Substitutions in a nanobody directed against subtilisin-like protease SBT1.7

The nanobody (VHH) covered a patch of strands and an adjoining loop on subtilisin-like protease SBT1.7 from Pentapetalae, where a serine-rich stretch lies beside a segment bearing a phenylalanine and several charged residues. All structures and binding changes described here were predicted by computation, and none was observed experimentally.

Target sequence, possibly a single domain of the protein: MGSTGGSGSGTGSTVVKHTRTLTNVGPPGTYKVSTSSSSDSVKISVDPATLTFSQTNEKQSYTVTFTAPSMPSNTNEFARIEWSDGKHVVGSPVAISWT

Starting binder sequence: EVQLVESGGGLVQAGGSLRLSCAASGSYTLGNMMRWYRQAPGKQRELVASILNGVNTNYVDSVKGRFTISRDNAENTLYLQMNSLKPEDTAVYYCWDFDYLGSFNKYWGQGTQVTVSS

This is the structural model for those sequences.
């Protein structure tokens, strides 16, 4: 289940921010983020880009920023945010809609 | 390697109709998000129509009421029915495929030329 982006019907870009929490269910480690999108026009940034966990069940938060242009109504795009320590990958899907 | 192959393009007079098809090579099953794009000479590629999960369709305003996107899951084929064609519809039309529930891969077709004469 993903986040919904802002509604746009102008010529400008829309910026949407969401805060999420990642829980470490494994040993201590460092996870790096990667992102992908169905559209090259949707820009995704994640802060921080690296999360370091010192213990199991530790929770850390991150903020995802989406920057998207105006698009026709009923346009849908999808993004994926993945955290990896080189062995494990945890993904967070995002649905983006223009209304 | 996945290849999408468009067909059905050609030369047609204004007011005429064409039906474009897009099929995948080999055993690849088309994704759950598909689109038609077009690119006229000297212009940027633009979205024409999209279909999400085989049922949710969307169109750019300039083609609404004239173009219909559809997908046949049994034939593993995407279609674009183009009616009431105008010279402004002249472009190379591209099929686009994406699986947002699976591999998250995008695939593009090679394009098919549509030319509408006045």
């Amino acid at each position: 289940m993903g986040s919904t982006g802002g509604s746009g019907s102008g010529t400008g870009s829309t910026v949407v921010k969401h805060t999420r929490t990642l829980t470490n269910v494994g040993p201590p480690g460092t996870y790096k983020v990667s992102t992908s999108s169905s559209s090259d026009s949707v820009k995704i940034s994640v802060d921080p880009a690296t999360l370091t966990f010192s213990q199991t069940n530790e929770k850390q938060s991150y903020t995802v920023t989406f920057t998207a242009p105006s698009m026709p109504s009923n346009t849908n795009e999808f993004a994926r945010i993945e955290w990896s320590d080189g062995k494990h990958v945890v993904g967070s899907p995002v649905a983006i809609s223009w209304t | 390697e996945v290849q999408l192959v468009e067909s059905g393009g050609g030369l047609v007079q204004a007011g005429g109709s064409l039906r474009l098809s897009c099929a995948a090579s080999g055993s690849y099953t088309l994704g759950n998000m598909m689109r038609w794009y077009r690119q006229a000479p000297g212009k940027q590629r633009e979205l024409v129509a999209s279909i999400l999960n085989g049922v949710n369709t969307n169109y750019v305003d300039s083609v609404k009421g004239r173009f219909t996107i559809s997908r046949d899951n049994a034939e593993n084929t995407l279609y674009l029915q183009m009616n009431s064609l105008k010279p402004e519809d002249t472009a190379v039309y591209y099929c686009w495929d994406f699986d947002y529930l699976g591999s998250f891969n995008k695939y593009w077709g090679q394009g098919t030329q549509v030319t509408v004469s006045s």

Residues are numbered sequentially along each chain, without an antibody numbering scheme. Initially, binder M33 in CDR1, L52 in CDR2 and Y100 in CDR3 gathered around target F78, while binder R35 in CDR1 formed a salt bridge with target E77 and a hydrogen bond to the backbone of target N76. Other CDR3 residues covered the serine-rich stretch. Each design was made from the parent sequence, meaning the best one found up to that point, and was compared with it.

The first design combined W96->L, G102->M and K106->Y in CDR3, and its predicted affinity was lower. In the parent sequence, W96 rested on target S38, the G102 backbone hydrogen-bonded to target R80, and K106 bonded to the backbone of target S37 while pairing with target D40. Tyrosine cannot supply that salt bridge, which may have contributed, but the variant could not be placed reliably on the target.

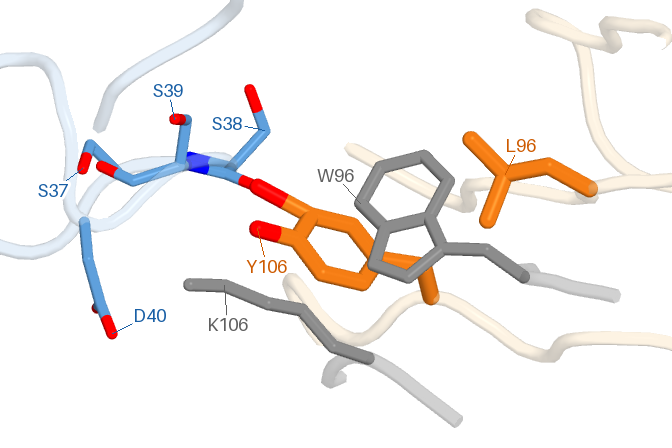
K106->Y and W96->L near target S37, S38 and D40, with old side chains in gray, new ones in orange and target residues in blue. Each close-up shows one of several predicted models, with close polar atoms joined by dashes; some don't hold up in repeat predictions, and the text doesn't count them.

With L101->Y and F104->L in CDR3, the modelled interface deteriorated. Binder L101 had made no consistent contact, whereas the F104 ring lay across target S36, S37, F78, A79 and R80. A smaller leucine may have filled that space less well in this sequence, although no dependable pose was available to show it.

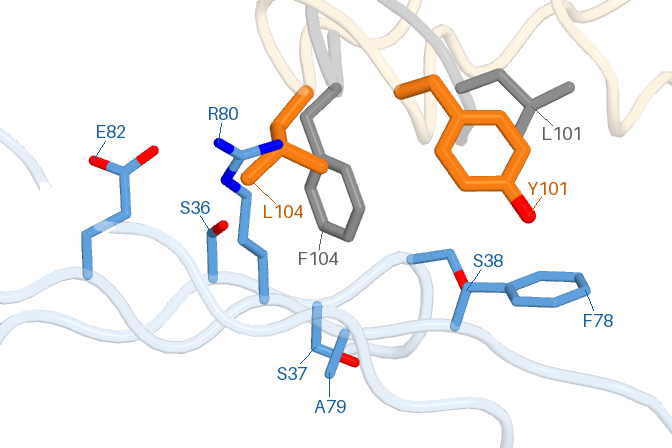
F104->L and L101->Y beside target S36, S37, F78, A79 and R80.

Pairing N58->D in CDR2 with F98->G in CDR3 lowered predicted affinity. Binder N58 had only grazed target S73, N74 and T75, while F98 sat against target S38. The new contacts were uncertain, but glycine removes the whole ring and makes a loop more flexible, either of which could have been costly.

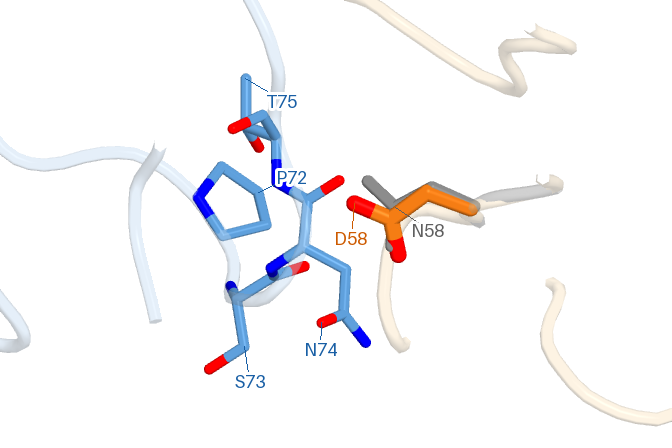
Overlay of N58->D near target P72, S73, N74 and T75.

The substitutions W96->N and Y100->D also gave lower predicted affinity. They replaced the aromatic rings lying on target S38 and F78, respectively, with short polar groups. No convincing complex emerged, so the loss of packing surface is a plausible explanation only.

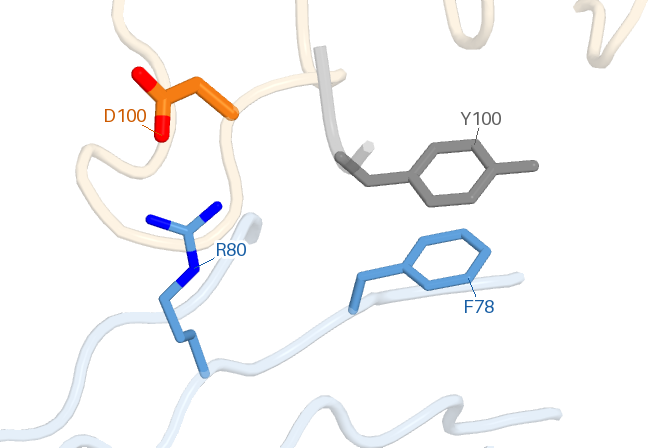
Overlay of Y100->D beside target F78 and R80.

When G102->R was combined with F104->L, the modelled interface improved greatly, and this design became the parent sequence. Binder R102 gave up the glycine's backbone hydrogen bond to target R80 and merely brushed target R80 and E82. Unlike the phenylalanine, L104 lay along target S34, T35, S36, R80 and E82 and made a backbone hydrogen bond to S36. Elsewhere, binder M33 reached target S38, binder F98 reached target S36, and binder R35 moved its hydrogen bond from the backbone of target N76 to that of S38. Binder K106 lost its contact with target S38 and its salt bridge to D40. These changes suggest that the binder settled differently along the serine-rich strand. Since F104->L had fared poorly alongside L101->Y, its effect probably depended on the neighbouring residues.

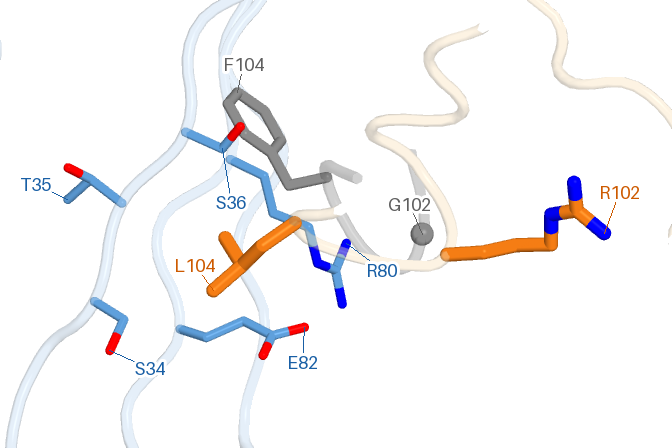
Overlay of F104->L and G102->R with target S34, T35, S36, R80 and E82.

Predicted affinity was higher with L52->R in CDR2 and L101->Y in CDR3, and both were carried forward. Binder R52 lay against target F78, as the leucine had. Position 101 by now touched target P93 and made a backbone hydrogen bond to target R80, and tyrosine preserved both. Aromatic rings often sit well on proline, but the unchanged contacts did not explain the gain.

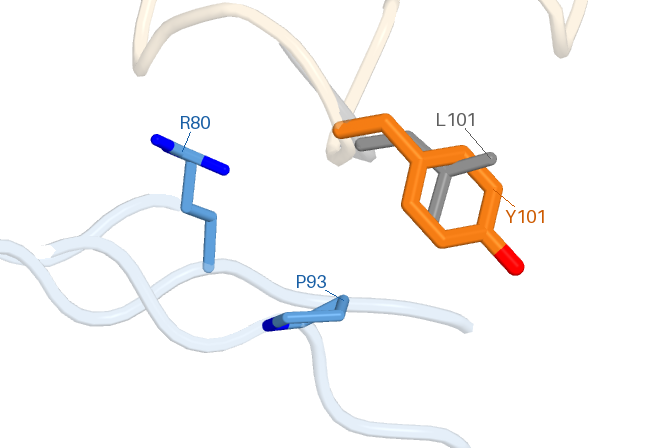
L101->Y next to target R80 and P93.

Introducing F98->T and L104->S made the modelled interface deteriorate sharply. Binder F98 had covered target S36, S37, S38 and A79, and L104 had continued that coverage along the strand. The variant's position was unresolved, but small hydroxyl-bearing residues probably buried too little of this surface, despite its polar character.

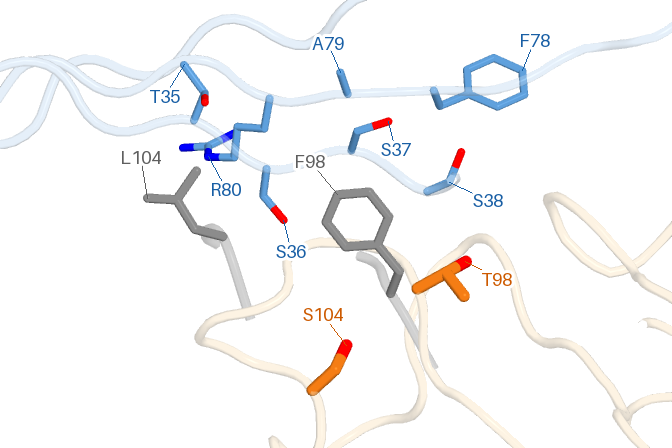
Overlay of F98->T and L104->S with target T35 to S38 and F78 to R80.

A design carrying Y101->W and L104->P had lower predicted affinity. Tryptophan kept the tyrosine's contacts with target R80 and P93. Proline retained the backbone hydrogen bond to target S36 but packed only against target E82, suggesting that the bond could not compensate for the loss of leucine's broader reach.

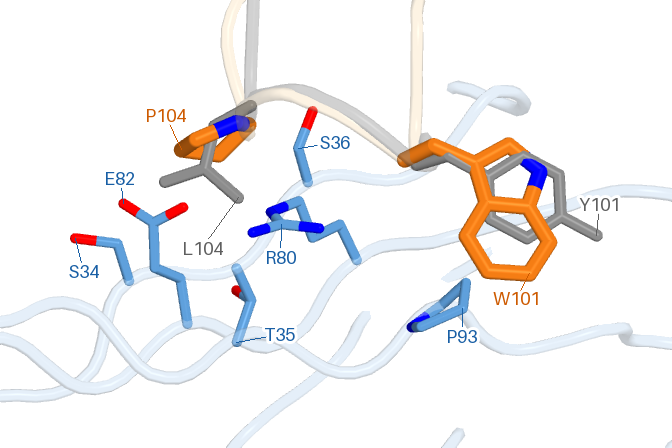
L104->P and Y101->W among target S34, S36, R80, E82 and P93.

After Y100->I and K106->N, predicted affinity was much lower. Binder Y100 had spanned target F78 and P93 while its backbone bonded to target R80, and K106 had bonded to the backbone of target S37. Branched isoleucine may have fitted poorly and asparagine may have been too short, though there was no trustworthy pose in which to check either idea.

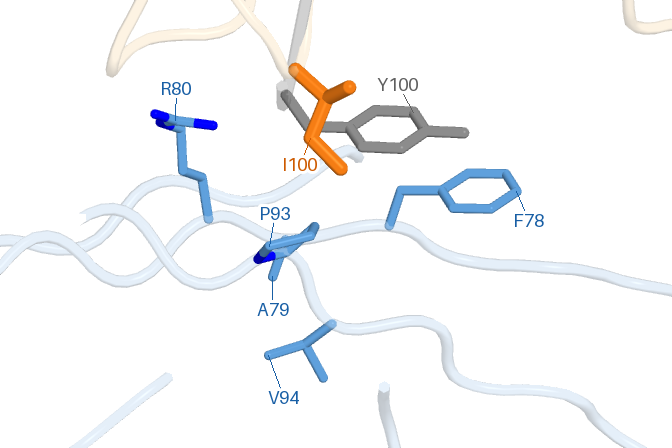
Y100->I near target F78, A79, R80 and P93.

The CDR3 pair Y100->H and S103->Y caused a marked deterioration of the modelled interface. Histidine offered a smaller, more polar ring to target F78 and P93, while tyrosine added bulk where binder S103 had scarcely met target R80 and E82. Either could have disturbed the loop, whose placement became uncertain.

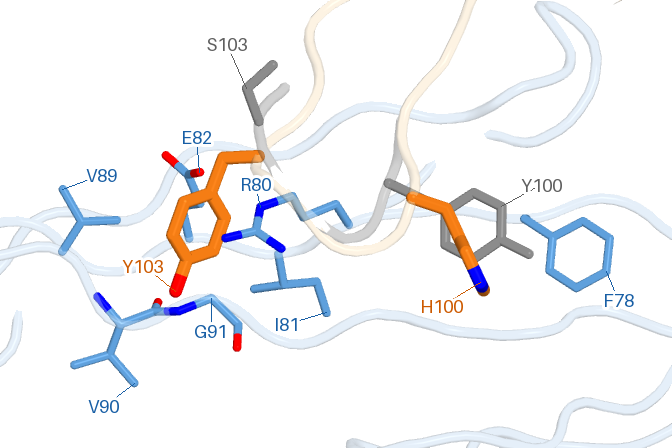
Overlay of Y100->H and S103->Y with target F78, R80, E82 and V89 to G91.

Together, F98->L, Y100->L and Y101->D left predicted affinity far lower. They removed the aromatic side chains covering target S36 to S38, F78, A79 and P93, and put a charge at the position facing that proline. Reduced packing is a reasonable inference, but no clear binding arrangement was obtained.

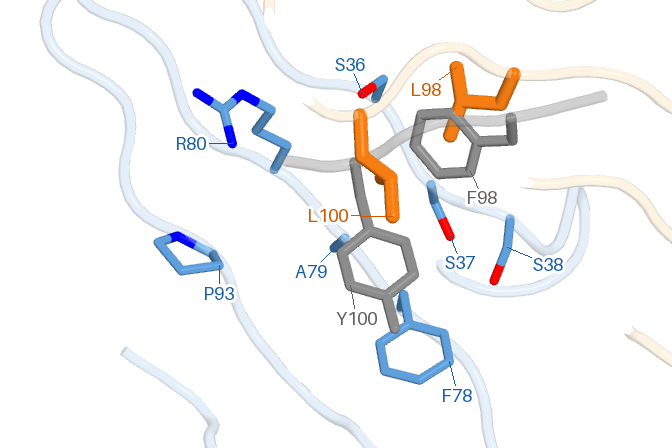
F98->L and Y100->L beside target S36 to S38, F78 and P93.

With R52->Y and N58->D in CDR2 and Y100->Q in CDR3, the modelled interface improved, and all three entered the parent sequence. Binder Y52 kept the arginine's contact with target F78 and added packing and a hydrogen bond to target N76, a suitable role for a ring with a polar tip. Position 58, previously without a stable contact, lightly touched target N74. Binder Q100 preserved the contacts with target F78 and P93 and the backbone bond to R80, so these did not require a ring. Binder F98 exchanged target S37 for F78, and binder M33 left target S38. The Y52 contacts offer a likely explanation, although no substitution was tested alone.

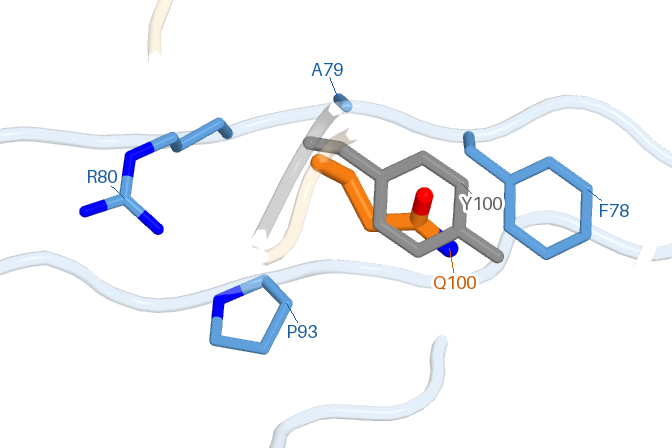
Y100->Q with target F78, A79, R80 and P93.

Substituting S103->I and L104->M gave much lower predicted affinity. Methionine reproduced the leucine's contacts, including the backbone bond to target S36. Binder I103 still skimmed target R80 but no longer E82, and binder F98 regained target S37. These small differences did not account for so large a loss.

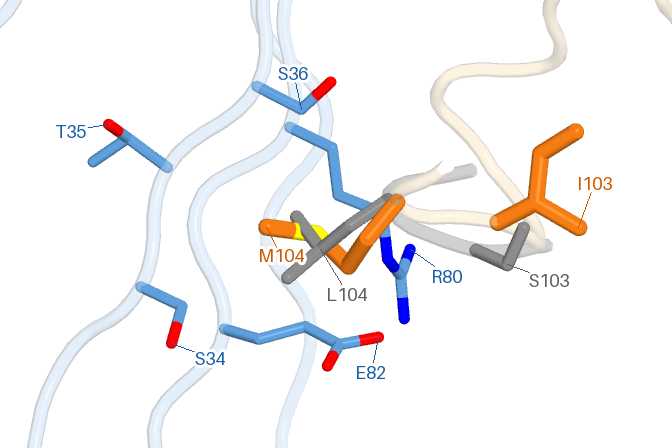
L104->M and S103->I near target S34, T35, S36, R80 and E82.

The substitutions Q100->Y, Y101->L and L104->F restored the starting residues at those positions, and the modelled interface deteriorated severely. The replaced residues had supplied backbone bonds to target R80 and S36, and the variant had no well-defined pose. Phenylalanine may have been too bulky for the leucine's site. Binder R102 was still present and evidently could not sustain the arrangement by itself.

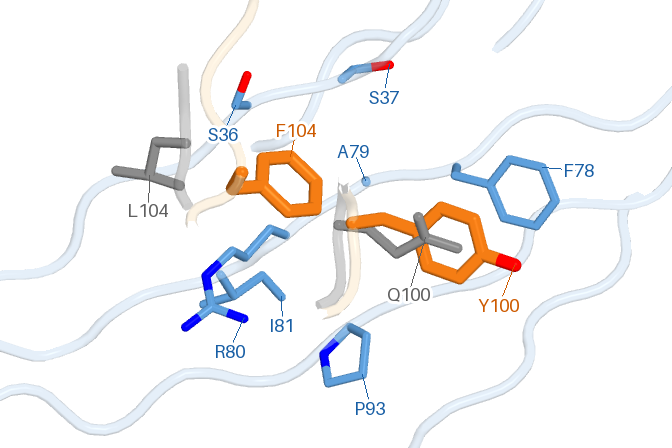
Overlay of L104->F and Q100->Y with target S36, S37, F78, R80 and P93.

For F98->S with Q100->M, predicted affinity was far lower. Binder F98 had bridged target S36, S38, F78 and A79, a span that serine is unlikely to cover. Methionine resembles glutamine in length but removed the amide beside target F78 and P93. With the new geometry undetermined, their effects could not be separated.

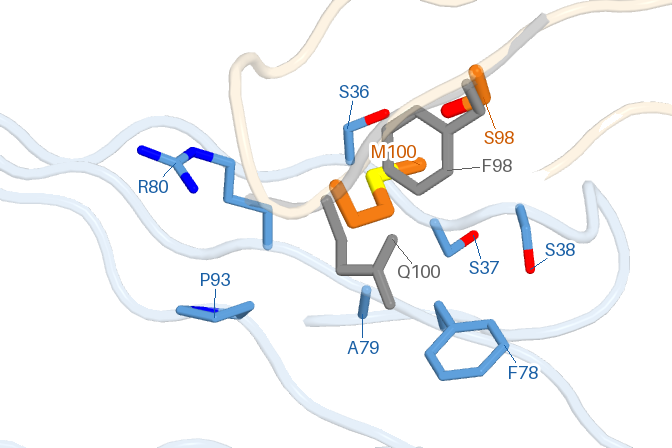
Q100->M and F98->S beside target S36, S38, F78, A79 and P93.

Combining Y101->F, S103->N and L104->P made the modelled interface deteriorate greatly. Binder F101 stayed on target P93 but lost the backbone bond to target R80, and P104 made no persistent contact. Binder N103 gained packing and a hydrogen bond with target E82, apparently too little to offset the loosening along both strands.

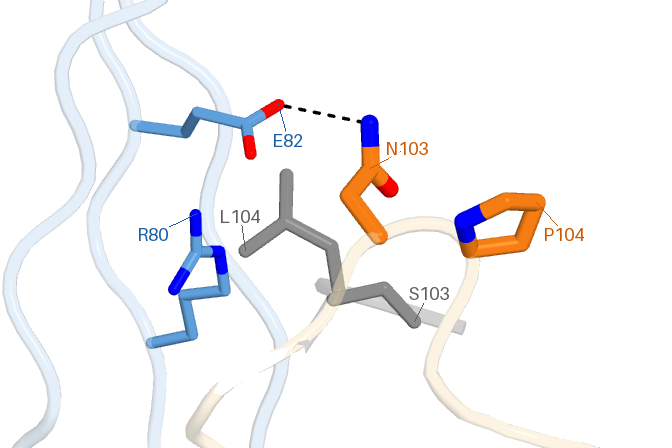
Overlay of L104->P and S103->N near target R80 and E82.

The design with Y52->F and F98->I showed much lower predicted affinity. Phenylalanine lacks the hydroxyl that probably linked binder Y52 to target N76, and isoleucine lacks the flat face that binder F98 presented to target S36, S38, F78 and A79. Both losses may have mattered, but the complex could not be modelled with confidence.

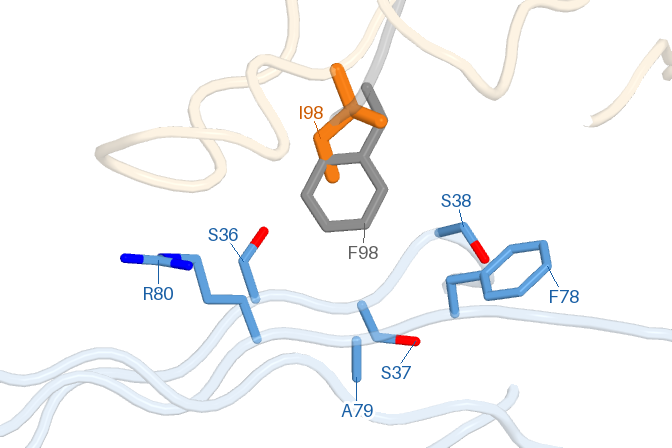
Overlay of F98->I with target S36 to S38 and F78 to R80.

Under L104->V and K106->L, the modelled interface deteriorated substantially. Valine is shorter than the leucine that had reached target S34 to S36, R80 and E82, and a leucine side chain cannot replace the lysine's hydrogen bond to the backbone of target S37. These explanations remained tentative because no reliable pose was found.

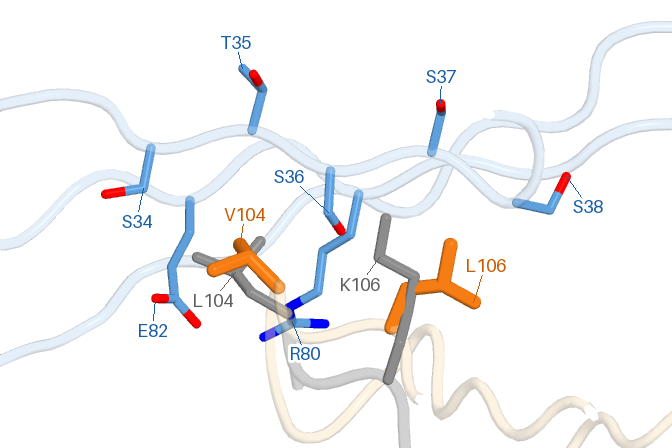
L104->V and K106->L along target S34 to S38, R80 and E82.

The best design overall carried L52->Y, N58->D, Y100->Q, L101->Y, G102->R and F104->L. Its predicted affinity was far higher than that of the starting nanobody, and its interface was modelled with confidence.

Final binder sequence: EVQLVESGGGLVQAGGSLRLSCAASGSYTLGNMMRWYRQAPGKQRELVASIYNGVNTDYVDSVKGRFTISRDNAENTLYLQMNSLKPEDTAVYYCWDFDQYRSLNKYWGQGTQVTVSS

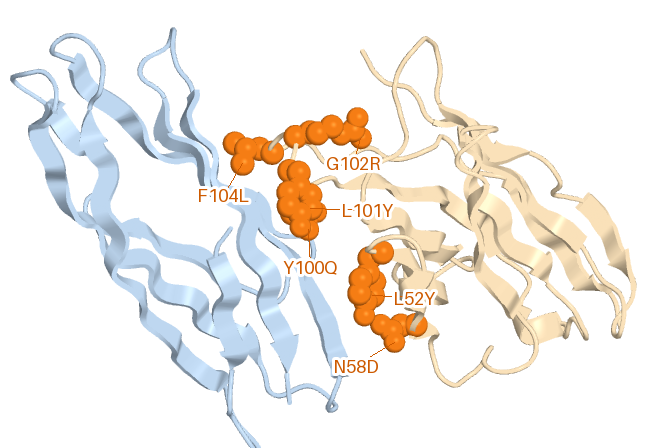
The whole final complex, with the target in pale blue, the binder in pale orange and side chains that differ from the start as orange spheres.

The predictions favored a binder whose CDR3 combined backbone hydrogen bonds to the target's strands with closely fitting side chains. Binder positions 100 and 101 bonded to target R80, with glutamine or tyrosine at 100 lying on target F78 and P93 and tyrosine at 101 also covering P93. Leucine at 104 lay along target S34 to S36 and bonded to S36, while phenylalanine at 98 bridged the serine-rich stretch and target F78. Around this core, the favored binder placed a hydrogen-bonding aromatic residue at 52 against target N76 and F78, M33 on target F78, and W96 on target S38. The long basic side chains of binder R35 and K106 reached the target backbone at S38 and S37, respectively, and R35 also paired with target E77.

The predictions disfavored designs that removed the ring at binder position 96 or 98, replaced K106, enlarged S103, or exchanged L104 for another residue, even a similarly hydrophobic one. They supported keeping R102 together with L104, although the arginine made little direct contact. Because every design changed several residues, these preferences apply most securely to the combinations in which they were modelled.